# Editing a minibinder against a phage integrase domain

The target was the N-terminal SAM-like domain of a phage integrase from Haloferacales.

Target sequence: MTRPKGTKPEEFSGVYQSYSDIPVRYRLETYADSYQNKETWNDYCSEVLFAKFDSNHIRDTAKKAGKSWLAHMDARGRHHALATPLDVDTWSQELMNGNRNRRTCYEQYFVRIYQFYDYLKQSYQHPHLYNPCLIAAINYETTRYLWDYRVDVRPEVRPRE

Starting binder: DIEKEIDKILKEAAKYYKKQNNDIPKAVKYMRKRMRKQGYDEKIIRELLEAILKALEELEEKQ

This is the structural model for those sequences.
Amino acid sequence: MTRPKGTKPEEFSGVYQSYSDIPVRYRLETYADSYQNKETWNDYCSEVLFAKFDSNHIRDTAKKAGKSWLAHMDARGRHHALATPLDVDTWSQELMNGNRNRRTCYEQYFVRIYQFYDYLKQSYQHPHLYNPCLIAAINYETTRYLWDYRVDVRPEVRPRE
Amino acid sequence: DIEKEIDKILKEAAKYYKKQNNDIPKAVKYMRKRMRKQGYDEKIIRELLEAILKALEELEEKQ
């Protein structure tokens, strides 16, 4: 582990530590009109994940996480690229309630969506200034529990966000 | 000198911000691409982008 133990997710998020810290004009949900009908998750998969894929396993787990996330966000009435931190924590709670252990929830689901938002934060084609998964990990117990799995794991599996 | 380099980066970010009609997301993303092309480490890029975002928000508030 190249970072000190006890490093909080707050140290990874940058300037915005809570939803209330985010100026309204940069909150992701304000971009709803420009995201109408965008296949943002599918574009991410084809441009990033499949460009780096070496296995059908990666494709299958990405489909599983993506299906879960898109269904969740559809149920909440919000585009899957424009989640609030609460949308993320509600999803984290649903994952943990689905008879899944912490490792499965993190490795097969949470990390996929976390990386998706990190990509959007880096992309010129998207206005994302924050990762809602990270803000959720700062402010909500369940998402924090999933986040802490990554820092509890051996350093060679360190996140790149 | 590191402080001079940071100041140069912040001034460049402010220039681009103004050229893009005071668009903070575009300025932040432009600076990320530029620092990656210059070979900066990703941890350093993250820290510089946080400083850039803070500086641009302060500049926006003074207007």
């Amino acid at each position: 582990m190249t970072r000190p133990k006890g490093t909080k997710p707050e140290e990874f998020s940058g300037v915005y530590q809570s939803y209330s810290d985010i100026p309204v004009r940069y909150r992701l949900e304000t971009y709803a009109d420009s995201y109408q009908n965008k296949e943002t998750w599918n574009d991410y998969c084809s441009e990033v994940l499949f460009a780096k894929f070496d296995s059908n396993h990666i494709r299958d787990t990405a489909k599983k996480a993506g299906k879960s996330w898109l269904a969740h966000m559809d149920a909440r009435g919000r585009h899957h690229a424009l989640a609030t931190p609460l949308d993320v924590d509600t999803w984290s709670q649903e994952l943990m309630n689905g008879n899944r252990n912490r490792r499965t929830c993190y490795e097969q689901y949470f990390v996929r969506i976390y990386q998706f938002y990190d990509y959007l934060k880096q992309s010129y084609q998207h206005p994302h200034l924050y990762n809602p998964c990270l803000i959720a990990a700062i402010n909500y117990e369940t998402t924090r529990y999933l986040w802490d799995y990554r820092v509890d794991v051996r350093p060679e599996v360190r996140p790149r966000e | 000198d590191i402080e001079k380099e940071i100041d140069k980066i912040l001034k460049e970010a402010a220039k681009y911000y103004k050229k893009q009609n005071n668009d903070i997301p575009k300025a932040v993303k432009y600076m990320r691409k530029r620092m990656r092309k210059q070979g900066y480490d990703e941890k350093i890029i993250r820290e510089l982008l946080e400083a850039i975002l803070k500086a641009l928000e302060e500049l926006e508030e003074k207007q």

All structures and binding outcomes here were computational predictions, and none was measured.

## Helix 3 and neighboring positions

Round 1 tried E47I in binder helix 3, and predicted binding was essentially unchanged. Neither glutamate nor isoleucine kept a lasting contact with the target, so the added hydrophobic surface apparently had nothing to cover. The starting design remained the running best.

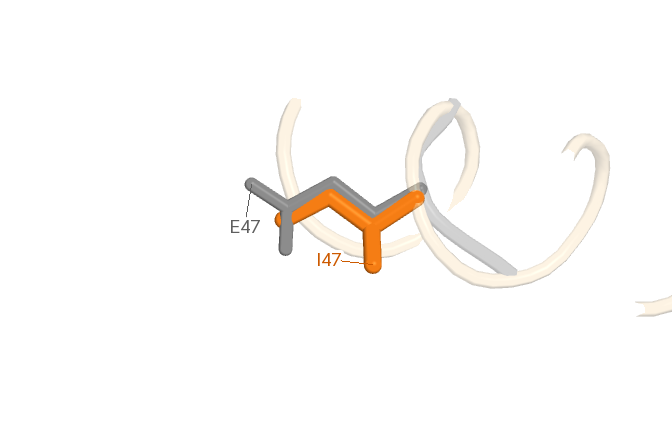
E47I is shown with the old binder laid onto the new pose and no target residue near enough to draw; in close-ups, old side chains are gray, new ones orange and target residues blue. In every panel, a dashed line is a polar contact in that particular model; the text goes by what most predictions agree on, which may be fewer bonds.

In round 2, L53E reduced predicted binding and was dropped. The helix 3 leucine had rested against target V15 and Y16, whereas the variant could not be placed reliably. A charged carboxylate probably suited this hydrophobic patch poorly, since burying it would cost its interactions with water.

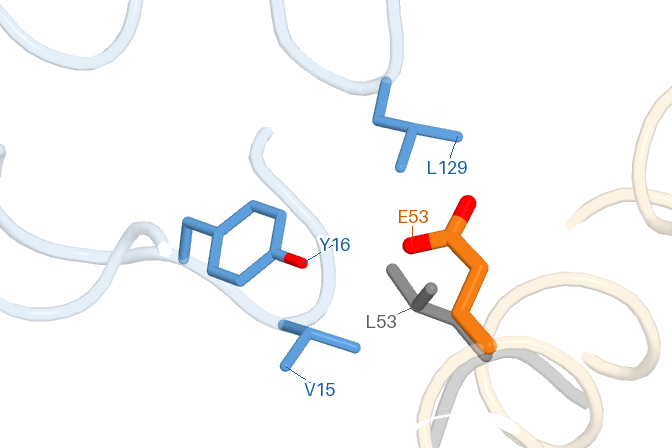
L53E is shown with target V15, Y16 and L129.

Round 3 combined P25D, E42D and E50I, and the variant was inferior by the score. Binder P25, in helix 2, had nestled against target Y26, P127 and L129. In helix 3, E50 had only grazed target V15, and E42 had no stable partner. The variant's pose was uncertain. Putting a charge in place of the proline's nonpolar ring was a plausible cause, but that edit was not tested alone.

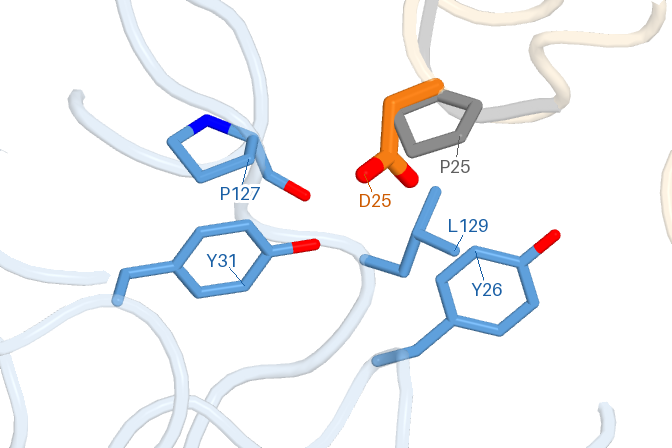
P25D is shown with target Y26, Y31, P127 and L129, with the variant laid onto the earlier design's pose.

## Helix 2 and the target loop around Y124

K33R, in round 4, left predicted affinity about level and was not kept. The helix 2 lysine had brushed target Y124, while the arginine lay against that ring and hydrogen-bonded to the backbone of target Q122. An extra modelled bond did not by itself make a better design.

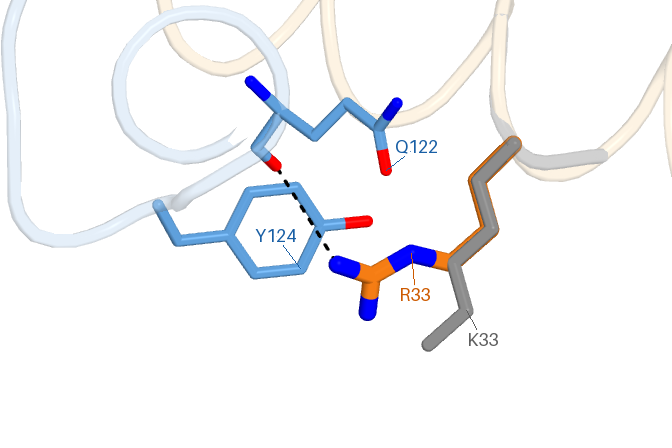
K33R is shown with target Q122 and Y124, with the old binder laid onto the new pose.

Round 5 made K29S in helix 2, and predicted binding was greatly improved. The lysine had leaned on target Y124 and hydrogen-bonded to the backbone of target L120, K121, S123, H126 and H128. The much shorter serine bonded to the backbone of Y124 instead, and the binder shifted.

In the new pose, binder I24 reached target L129, and binder R32 met target Y124 and bonded to the backbone of Q122. Binder R36 lost its hydrogen bond to that glutamine. The gain may have come from this overall reseating more than from the serine's own bond. The K29S variant became the running best.

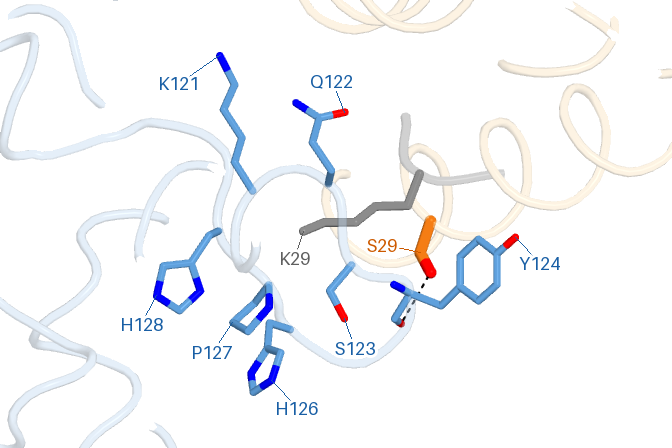
K29S is shown with target K121, Q122, S123, Y124, H126, P127 and H128.

## Positions outside the contact surface

With E42P in round 6, predicted affinity was much lower, and the edit was discarded. This helix 3 position held no persistent target contact before or after, so the contacts did not explain the loss.

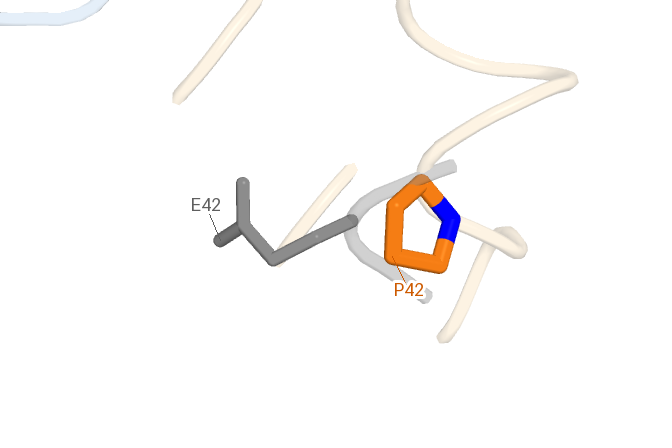
E42P is shown with no target residue close enough to draw.

Round 7 introduced Q20F in helix 1, which made the design far less likely to bind, by the model. The glutamine had not engaged the target steadily, and the variant had no dependable placement, leaving the cause unclear. The running best still carried only K29S.

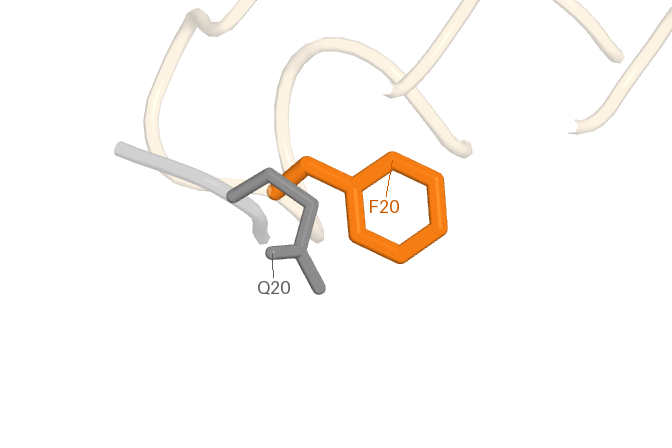
Q20F is shown with no target residue within drawing distance.

## The V15 and Y16 patch and the helix facing it

In round 8, L53I improved predicted binding. Both side chains sat against target V15, Y16 and L129, so the partners were the same. Isoleucine is as large as leucine but branches nearer the backbone, and that shape may have fitted the patch more closely. The running best now carried K29S and L53I.

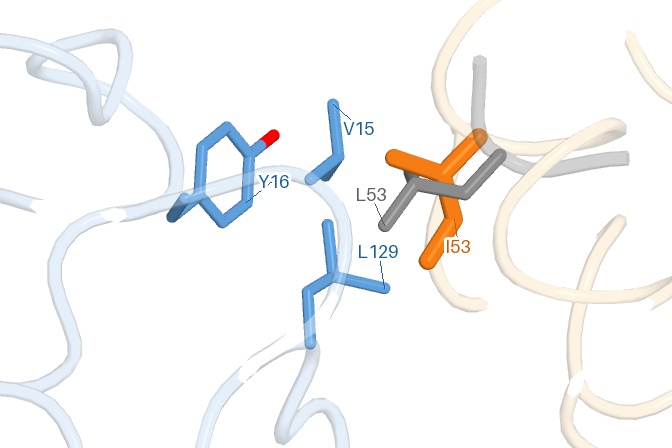
L53I is shown beside target V15, Y16 and L129.

Round 9 brought V28I, I53P and E57R together, and the result was far inferior by the score. Binder V28 had touched target L129, and binder I53 had covered the hydrophobic patch. Binder E57 had hydrogen-bonded to target Y16 while lying against it and P23. No trustworthy pose emerged for the variant. Proline lacks the backbone hydrogen that a helix uses for bonding, so it may have distorted helix 3, although either other edit could have contributed.

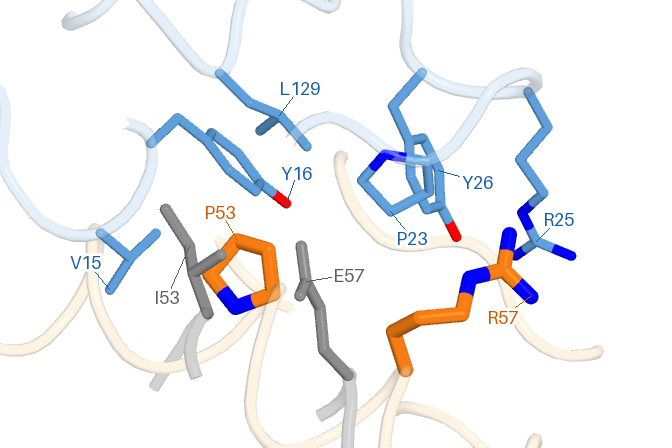
E57R and I53P are shown with target V15, Y16, P23, R25, Y26 and L129.

Round 10 repeated E42P, now alongside I53, and predicted binding was sharply reduced. Again neither residue had a steady partner on the target to account for the result, and the running best stood.

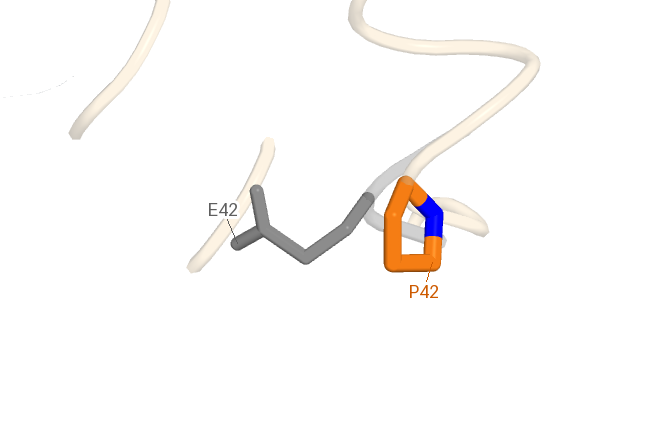
E42P is shown, with the target too distant for any of its residues to be drawn.

## The Y124 loop, the Y26 patch and outlying positions

S29K restored the original lysine in round 11, and predicted affinity was far lower. The serine's bond to the backbone of target Y124 gave way to bonds with the backbone of target L120, S123, H126 and H128, plus packing against S123 and Y124. The pose moved, bringing binder Y30 to target Y124 and binder R46 to target E11 and G14.

However, binder I24 lost its backbone hydrogen bond to target Y26 and its contact with L129, and binder R32 lost its bond to the backbone of target Q122. In this sequence, the lysine's new contacts seemingly did not repay those losses. Serine stayed.

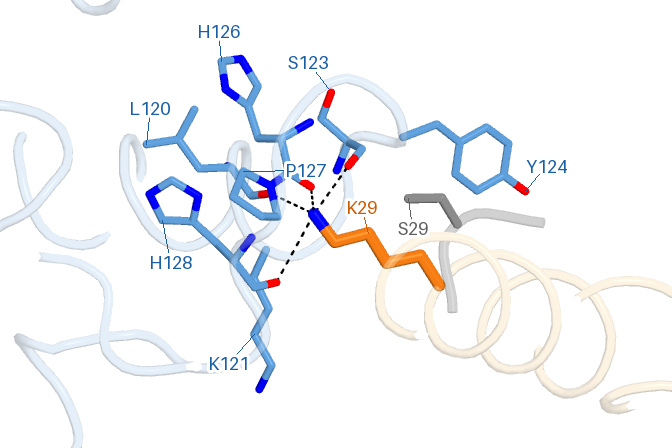
S29K is shown with target L120, K121, S123, Y124, H126, P127 and H128.

Round 12 combined I24L, R36Q and E57F, and predicted binding was greatly reduced. Binder L24 still touched target Y26 and L129 but lacked the backbone hydrogen bond to Y26. Binder R36 had by now been bonding to target Y124 and the backbone of Q122, whereas the shorter glutamine held neither. Binder F57 kept the contact with target P23 but gave up both packing and hydrogen bonding with Y16.

Bonds from binder R32 and E50 to the target backbone also disappeared. This broad loss of polar contacts probably mattered, though it could not be assigned to a single edit.

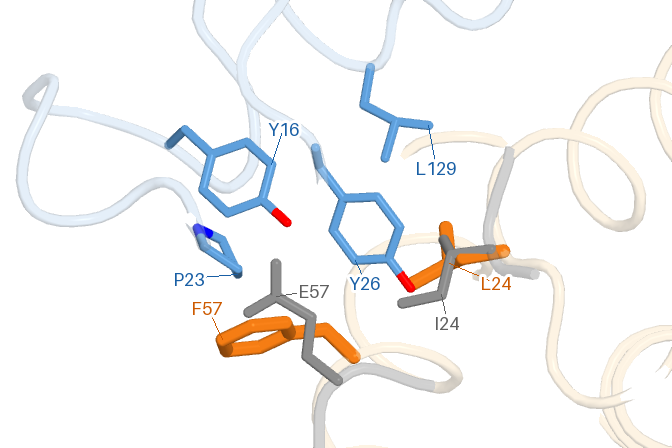
E57F and I24L are shown with target Y16, P23, Y26 and L129.

After D7E in round 13, the design was about as likely to bind as before, by the model. The edit lengthened an acidic side chain in helix 1 that had no regular target contact in either form. It was not carried forward.

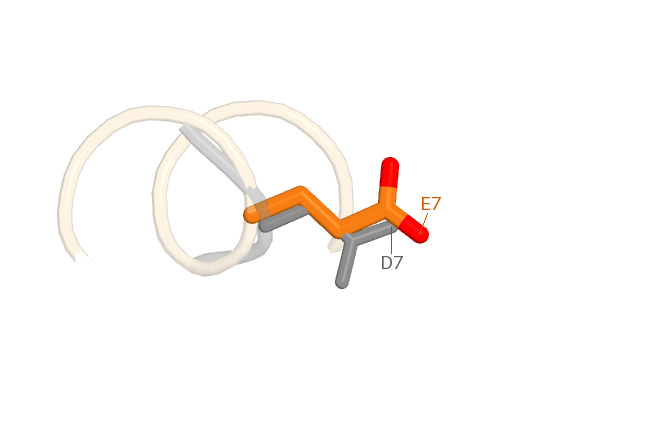
D7E is shown with no target residue near enough to appear.

Round 14 joined Q20F, S29K and E50K, and predicted affinity was higher. Binder position 20 remained outside the interface. Binder K29 again replaced the serine's bond with bonds to the backbone of target L120, S123, H126 and H128, and it lay against K121, Y124 and H128. Binder E50 had touched target G14, bonded to the backbone of V15 and formed a salt bridge with K121, while its lysine replacement simply rested on V15.

As the pose shifted, binder Y30 met target Y124, binder R32 settled against target K121, and binder K33 bonded to the backbone of target Q122. Binder I24 lost its bond to target Y26 and its contact with L129, and binder P25 left Y26.

Q20F and S29K had each been strongly unfavorable alone. Removing the salt bridge at position 50 may have freed the binder to adopt a pose that suited K29, but E50K was never isolated, so the credit belonged to the combination. All three edits entered the running best.

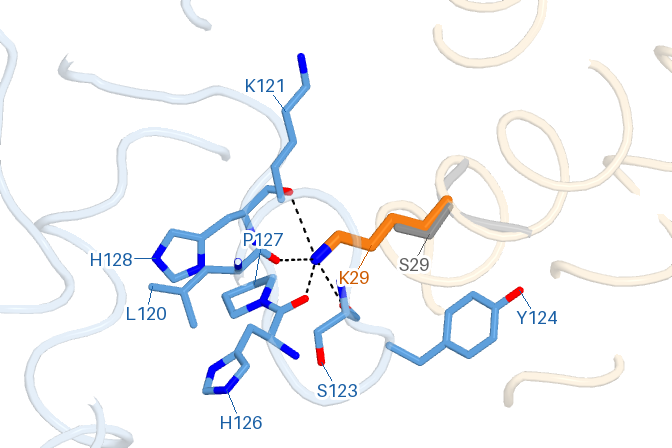
S29K is shown with target L120, K121, S123, Y124, H126, P127 and H128, with the old binder laid onto the new pose.

In round 15, I24Y was far inferior by the score and was rejected. The helix 2 isoleucine had touched target Y26, and the tyrosine touched both Y26 and L129. The contacts alone did not explain the drop, though the larger ring and its polar hydroxyl may have fitted poorly there.

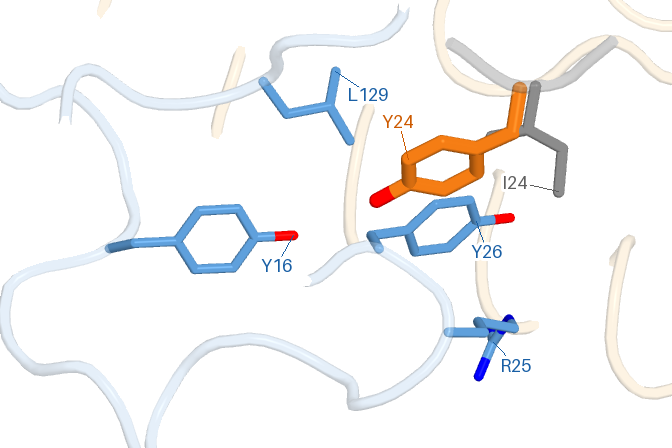
I24Y is shown with target Y16, R25, Y26 and L129.

## Across helices 2 and 3

Round 16 applied E42P to the new running best, and predicted binding was roughly unchanged. Position 42 still lacked a lasting target contact. Elsewhere, binder R32 lost its bond to the backbone of target K121, and binder E57 stopped packing against target Y26. The cost of this proline apparently depended on the surrounding sequence or pose. Glutamate was retained.

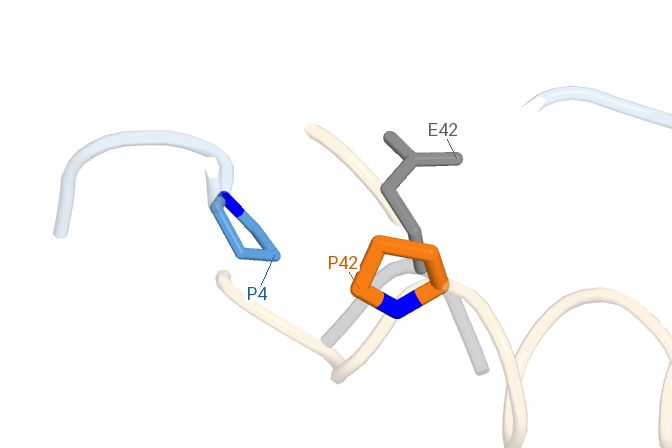
E42P is shown with target P4.

Round 17 tested K29P, L49A and E57I, which together made binding much less likely, by the model. Binder P29 touched target Q122, S123 and Y124 but made none of the lysine's hydrogen bonds. The small A49 lost the leucine's contact with target V15, and binder I57 stayed against target Y26 without the glutamate's hydrogen bond.

The binder moved, gaining contacts through its I24, P25 and R36 while losing others through R32, K33 and R46. Lost bonds, lost packing and a proline within helix 2 were all plausible causes, and this round could not separate them.

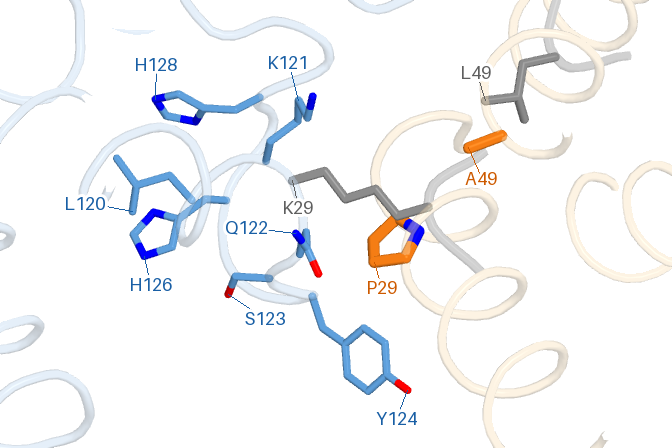
K29P and L49A are shown with target L120, K121, Q122, S123, Y124, H126 and H128.

## The whole interface

The best design overall came from round 14. It differed from the start by Q20F, E50K and L53I, with position 29 back at lysine. Its predicted binding was greatly improved over the start, and its interface was modelled with confidence.

Final binder: DIEKEIDKILKEAAKYYKKFNNDIPKAVKYMRKRMRKQGYDEKIIRELLKAIIKALEELEEKQ

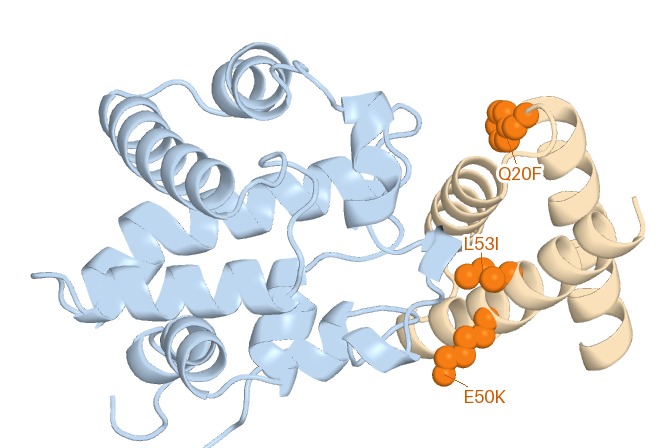
The final complex is shown with the target pale blue, the binder pale orange and the side chains that differ from the start as orange spheres.

The predictions favored compact nonpolar side chains over target V15, Y26, P127 and L129. Binder I24, P25 and V28 supplied these from helix 2, and L49 and I53 from helix 3, with isoleucine preferred to leucine at 53. Acidic residues bordered this surface, where binder E57 hydrogen-bonded to target Y26 and binder E60 paired with target R25.

Along target L120 to H128, the predictions favored hydrogen-bond donors that could reach the backbone. Binder K29, R32 and K33 filled that role, with binder Y30 against target Y124. Lysine at 29 came out ahead only together with F20 and K50, and serine was otherwise much preferred. Binder R46 and K50 completed the interface at target G14 and V15.

The predictions disfavored glutamate at 53, tyrosine at 24 and Q20F alone. They also went against combinations that put aspartate at 25, placed proline at 29 or 53, or replaced E57, and proline at 42 was neutral at best.